# Point mutations in a minibinder against a Stenotrophomonas DUF2004 protein

The starting design was a 94-residue minibinder that sat with its second and third helices against a DUF2004 domain-containing protein from Stenotrophomonas. The structures and binding effects described here, however plausible, were all computed rather than measured.

Target sequence: MTDTTAQRQAQALAAIQQAVGTEAGEDGVDIFADHHRDELPASYWQQHLGDVAPTSAAIIGLLEFKSAWGENEIEYFDFTLPGDVTNYVVSVHFDEACEIDAIAMES

Starting binder: SAEFEAEVRRAISELPQDLQDLLMELVKGLRGKPRATTFRVLITSIANHARKQGLPPEVVAEIERKAAAVETATEDEMRQLFEEAVGVLKEALQ

In silico complex, binder last:
Amino acid sequence: MTDTTAQRQAQALAAIQQAVGTEAGEDGVDIFADHHRDELPASYWQQHLGDVAPTSAAIIGLLEFKSAWGENEIEYFDFTLPGDVTNYVVSVHFDEACEIDAIAMES
Amino acid sequence: SAEFEAEVRRAISELPQDLQDLLMELVKGLRGKPRATTFRVLITSIANHARKQGLPPEVVAEIERKAAAVETATEDEMRQLFEEAVGVLKEALQ
């Protein structure tokens, strides 16, 4: 893993976590959390969080890196829930200025 | 609203099922937001799908321009932009 890849992976995850409940998270991150809270069984949340009624922040705290892709595999960083339980990801895009310009729910 | 959701569902009915499911989850999650926000997010998601499918950059750019145009559009124009974005993706996938 290159220094750029490792740095961007960490930056992307932090940005997702910071977006929860803010304007930056309204269009994707919060929807991802709400969807999965509603669709996954209480046993999943008990297993992974010890809590059958998790907050959005707790759900997002479970995200694991899935893949990097796009140009040189450093443009998009996708994260999803453990256990192969969803086709959805939270995807973070880095622009040509090396800044995050989008955080979205994707499939 | 249920009427808006039905409108979107009809408009996207010929797109791949996984994309239809995503777009409908976004509509539900954006309930209560300005219509411009909803259409911009939906059209952007269509562009992202096109990019992930490896479609030509000019196709992706065309869809992205429609998303940007939502900012200055009337509601009728937003619907037209959305229908056009769906059409561009549908044609490119054939």

On helix 2, binder Leu22 nestled against target Tyr88, Met105, Glu106 and Ser107, binder Glu25 hydrogen-bonded to target His35, and binder Leu30 rested on target Asp27 and Ile31. The binder's Lys33, in the following loop, and Arg40, on helix 3, formed salt bridges with target Glu26 and Asp27, respectively.

Further along helix 3, binder Val41 leaned on target Asp27, and binder Asn48 hydrogen-bonded to target Glu106. The binder's Arg51 and Lys52 both lay against target Trp69. The arginine also hydrogen-bonded to target Tyr76, while the lysine paired with target Asp78 and hydrogen-bonded to the backbone of target Ser107.

Each mutant was compared with the current lead, initially this design.

## Leu26Phe

The Leu26Phe mutant was predicted to bind more weakly and was set aside. On binder helix 2, Leu26 had only grazed target Asp27, Ile31 and Met105, whereas phenylalanine settled against Ile31 and Met105. Closer contact with nonpolar residues would ordinarily look helpful, so the contacts did not explain the loss.

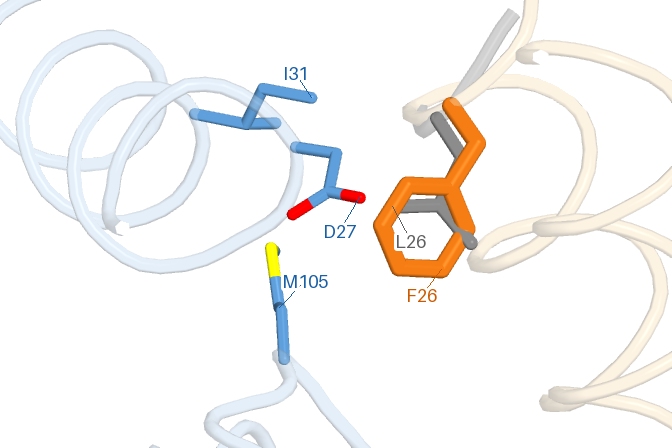
Leu26Phe, with the old side chain in gray, the new one in orange, and target Asp27, Ile31 and Met105 in blue. Here and below, any dashes link polar atoms that lie close in one sampled model; the description keeps to bonds found in a majority of the models.

## Gly29Ile

With Gly29Ile, the modelled interaction got much weaker. Gly29, on binder helix 2, had just brushed target Ile31. Isoleucine reached target His35, but the binder shifted, and its Leu22 came away from target Tyr88, Met105 and Glu106. New salt bridges, from binder Lys33 to target Asp34 and binder Arg40 to target Glu26, did not compensate. Glycine probably allowed a close approach that a branched side chain obstructed.

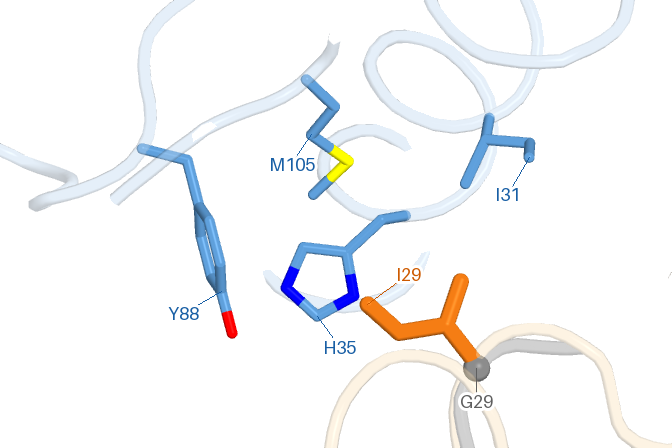
Gly29Ile near target Ile31, His35, Tyr88 and Met105, with the old binder laid onto the new pose.

## Leu22Asn

Predicted binding was greatly reduced by Leu22Asn. The leucine had seated binder helix 2 against target Tyr88, Met105, Glu106 and Ser107. With asparagine, the binder could not be placed reliably, leaving no new contacts to interpret. A short polar amide was presumably a poor partner for the aromatic ring and methionine there.

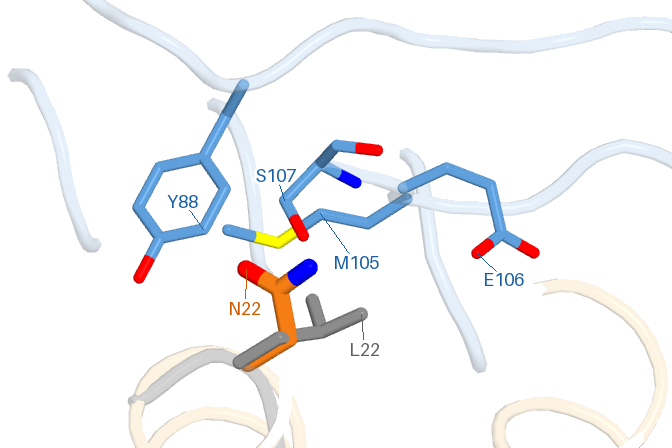
Leu22Asn laid onto the earlier design's pose, beside target Tyr88, Met105, Glu106 and Ser107.

## Leu22Thr

Leu22Thr was far inferior by the score. Threonine kept the contact with target Tyr88 and hydrogen-bonded to target Ser107, and binder Asp18 gained a backbone hydrogen bond with the same serine. However, the leucine's contacts with target Met105 and Glu106 were gone. The added hydrogen bonds apparently could not replace the nonpolar surface supplied by the longer side chain.

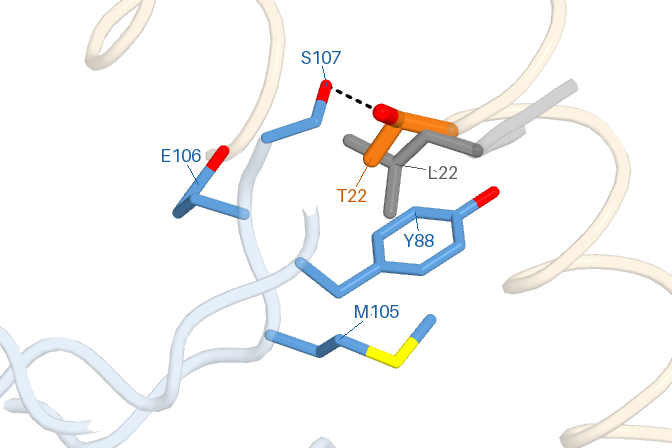
Leu22Thr with target Tyr88, Met105, Glu106 and Ser107.

## Arg40Lys

The Arg40Lys mutation was expected to reduce affinity sharply. Arg40, on binder helix 3, had formed a salt bridge with target Asp27, and the lysine mutant had no trustworthy docked arrangement. Since the positive charge was preserved, the likely difference was arginine's longer reach and its flat guanidinium group, which can engage both oxygens of a carboxylate.

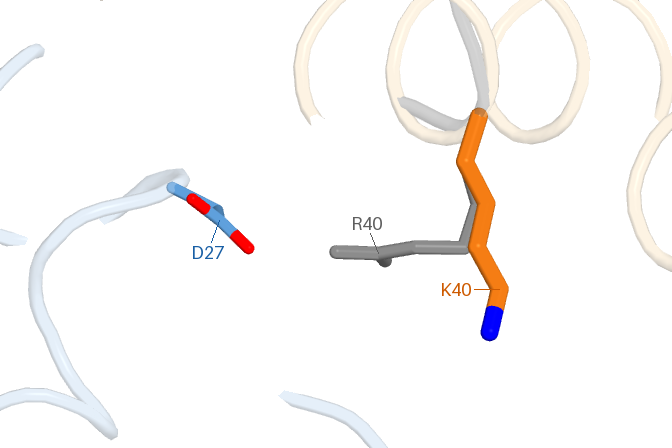
Arg40Lys superimposed on the earlier design's pose, next to target Asp27.

## Glu25Ile

Glu25Ile improved predicted binding, and this mutant became the current lead. On binder helix 2, the glutamate had lain against target His35 and hydrogen-bonded to it. Isoleucine gave up that bond but kept the contact and extended it to target Tyr88 and Met105. Binder Leu26 also closed onto target Ile31. A hydrocarbon side chain seemed to suit this largely nonpolar patch better than a carboxylate, which is costly to remove from water.

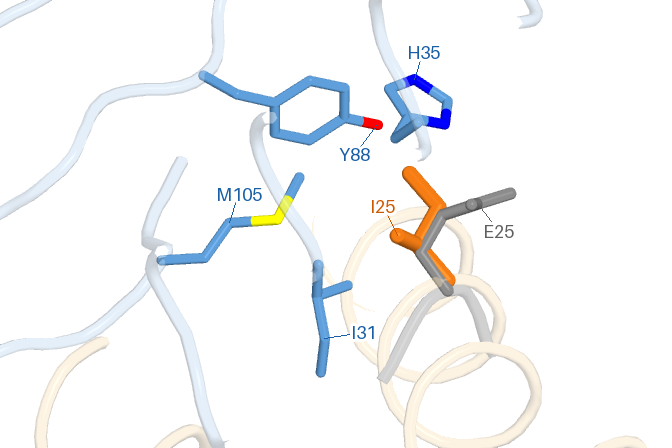
Glu25Ile among target Ile31, His35, Tyr88 and Met105.

## Leu22Asn in the Ile25 background

Made in the new lead, Leu22Asn was again predicted to bind far more weakly. Binder Leu22 had still been touching target Tyr88, Met105, Glu106 and Ser107, and asparagine once more left the binder's placement uncertain. The nearby isoleucine evidently could not stand in for the leucine, although they shared target Tyr88 and Met105.

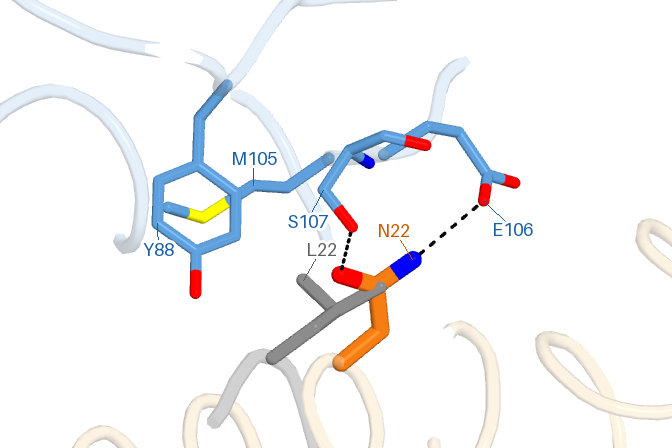
Leu22Asn with target Tyr88, Met105, Glu106 and Ser107.

## Lys33Ser

The modelled interaction became much weaker with Lys33Ser. From the loop between binder helices 2 and 3, lysine had formed a salt bridge with target Glu26. Serine, short and uncharged, made no lasting contact with the target. The size of the loss suggested that this ion pair was an important part of the interface.

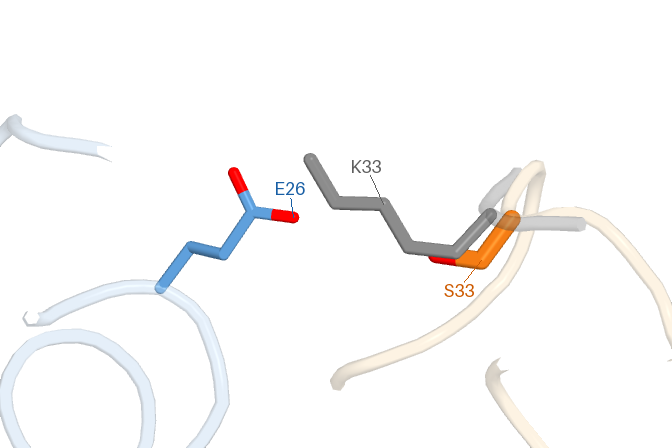
Lys33Ser and target Glu26.

## Leu22Gln

Leu22Gln greatly reduced predicted binding. Where binder Leu22 had fitted against target Tyr88, Met105, Glu106 and Ser107, glutamine yielded no dependable model of the complex. It is a methylene longer than asparagine, so extra length alone did not rescue an amide here, and polarity was the more likely problem.

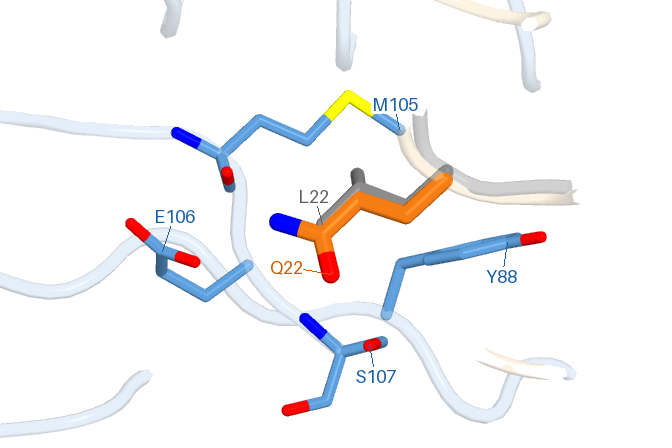
Leu22Gln laid onto the earlier design's pose, near target Tyr88, Met105, Glu106 and Ser107.

## Ile25Tyr

By the score, Ile25Tyr was far inferior, and the binder kept Ile25. The isoleucine had spanned target His35, Tyr88 and Met105, while tyrosine retained only His35. Its long, rigid ring probably could not fit where the compact branched chain did. Like the original glutamate, it missed Tyr88 and Met105, which pointed to those contacts as the source of isoleucine's advantage.

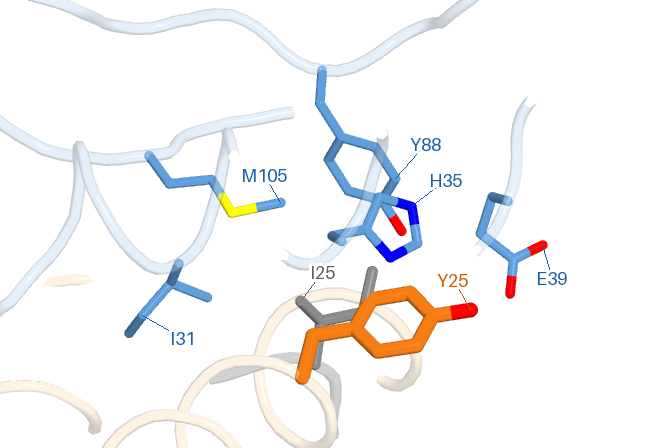
Ile25Tyr with target Ile31, His35, Glu39, Tyr88 and Met105.

## Leu22Met

The Leu22Met mutant was predicted to bind much more weakly. Methionine held on to target Tyr88 and Glu106 but lost the leucine's contacts with Met105 and Ser107. The binder also moved, separating its Arg51 from target Trp69 and breaking the salt bridge between its Lys52 and target Asp78. Hydrophobicity alone therefore seemed insufficient, and leucine's branched shape may have helped to position the whole binder.

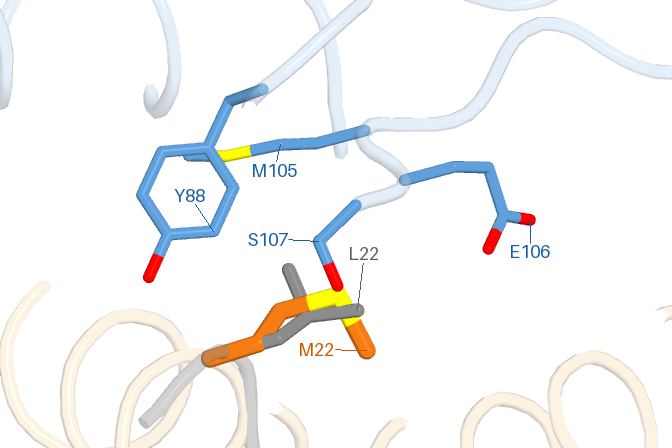
Leu22Met beside target Tyr88, Met105, Glu106 and Ser107.

## Leu30Val

Predicted binding was essentially unchanged by Leu30Val, which was not carried forward. In the current lead, Leu30 on binder helix 2 rested against target Ile31, whereas the smaller valine only skimmed target Asp27 and Ile31. Close packing at this position apparently contributed little.

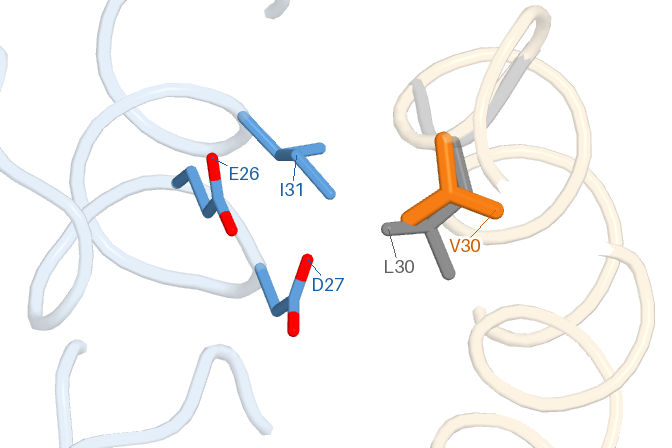
Leu30Val near target Glu26, Asp27 and Ile31.

## Leu30Phe

Leu30Phe was expected to reduce affinity severely. Phenylalanine exchanged the leucine's contact with target Ile31 for one with target Asp27, and the salt bridges from binder Lys33 to target Glu26 and binder Arg40 to target Asp27 both disappeared. Given that valine was tolerated, the damage probably came from the bulky ring disturbing those ion pairs.

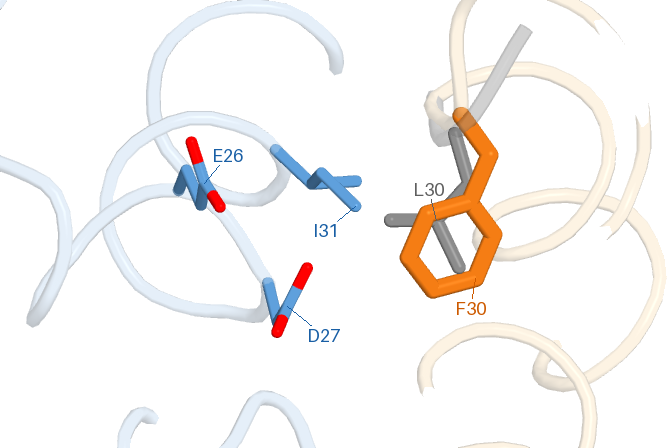
Leu30Phe near target Glu26, Asp27 and Ile31.

## Ser45Gly

With Ser45Gly the modelled interaction got stronger, and this mutant, which also carried Ile25, became the current lead. Ser45, on binder helix 3, had made only glancing contact with target Glu106. Glycine made no persistent contact itself, but binder Lys52 gained a salt bridge with that glutamate. Glycine usually costs some helix stability, but here removing the side chain may have given the charged pair room to meet.

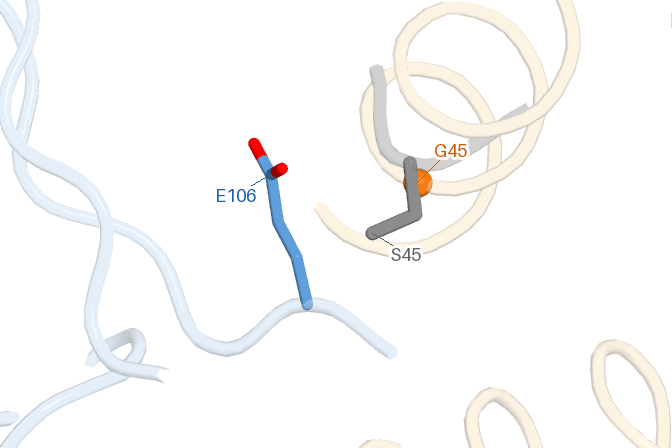
Ser45Gly and target Glu106.

## Val41Lys

Val41Lys left predicted binding greatly reduced. On binder helix 3, lysine lay against target Asp27 as valine had, without forming a salt bridge to it. Meanwhile, binder Lys33 lost its pairing with target Glu26, and binder Lys52 its pairing with target Glu106. A long, charged side chain next to binder Arg40 may have unsettled the existing arrangement, even though it faced an acidic surface.

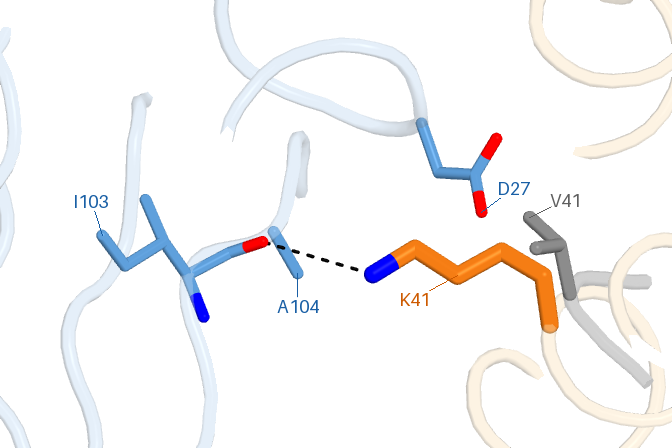
Val41Lys with target Asp27, Ile103 and Ala104.

## Glu14Pro

The Glu14Pro mutant was about level with the current lead by the score and was not kept. Position 14 lay in a binder loop, where neither glutamate nor proline engaged the target consistently. The loop appeared to tolerate both the lost charge and proline's restricted backbone.

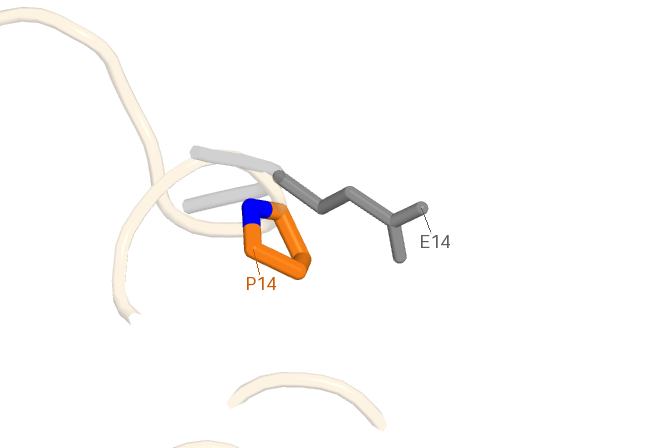
Glu14Pro, with no target residue close enough to be drawn.

## Asp21Leu

Asp21Leu was expected to leave affinity about the same, and the binder retained Asp21. At this position on helix 2, aspartate and leucine alike only brushed target Tyr88. Replacing an acid with a hydrocarbon had helped at binder position 25, but here the side chain was probably too peripheral to bury much surface.

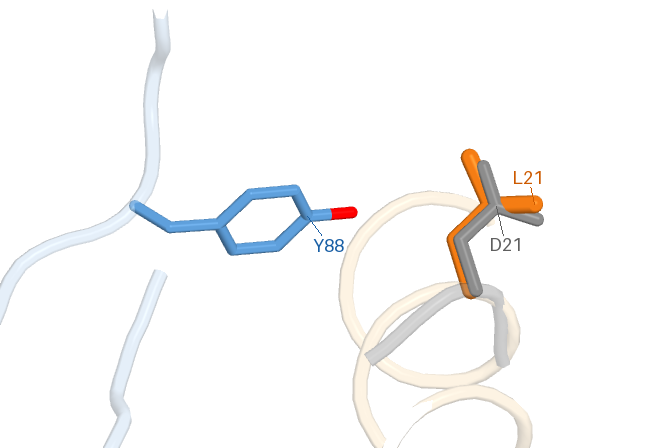
Asp21Leu beside target Tyr88.

## The final design and what the target favored

The best design carried Glu25Ile and Ser45Gly. It was predicted to bind far more tightly than the start, and its interface was modelled with confidence.

Final binder: SAEFEAEVRRAISELPQDLQDLLMILVKGLRGKPRATTFRVLITGIANHARKQGLPPEVVAEIERKAAAVETATEDEMRQLFEEAVGVLKEALQ

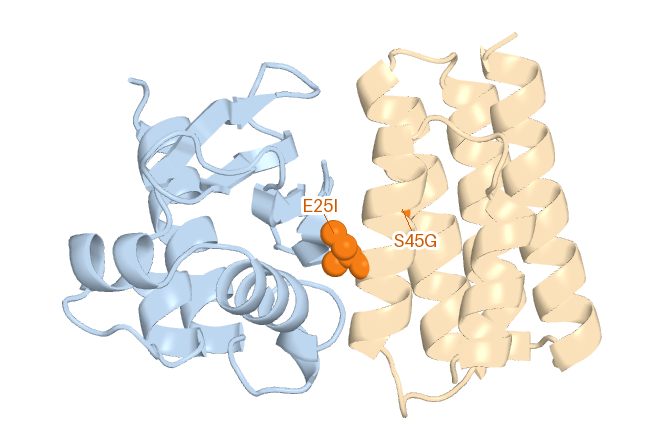
The whole final complex, with the target in pale blue, the binder in pale orange, and the Glu25Ile and Ser45Gly changes as orange spheres.

On binder helix 2, the predictions favored closely fitting, branched hydrocarbons: Leu22 against target Tyr88, Met105 and Glu106, and Ile25 across target His35, Tyr88 and Met105. Binder Leu26 and Leu30 covered target Ile31, with valine tolerated at 30. Glycine was preferred to the alternative examined at each of binder positions 29 and 45, probably because it left room.

Around that core, the predictions favored well-placed basic residues, with binder Lys33 meeting target Glu26, binder Arg40 meeting target Asp27, and binder Lys52 meeting target Asp78 and Glu106. The binder's Asn48 and Arg51 added hydrogen bonds to target Glu106 and Tyr76, and its Arg51 and Lys52 covered target Trp69, although positions 48, 51 and 52 were never varied.

The binder changes to avoid, by these predictions, were polar residues or methionine at 22, aromatic rings at 25, 26 and 30, bulk at 29, loss of the long basic side chain at 33, and lysine in place of either Arg40 or Val41.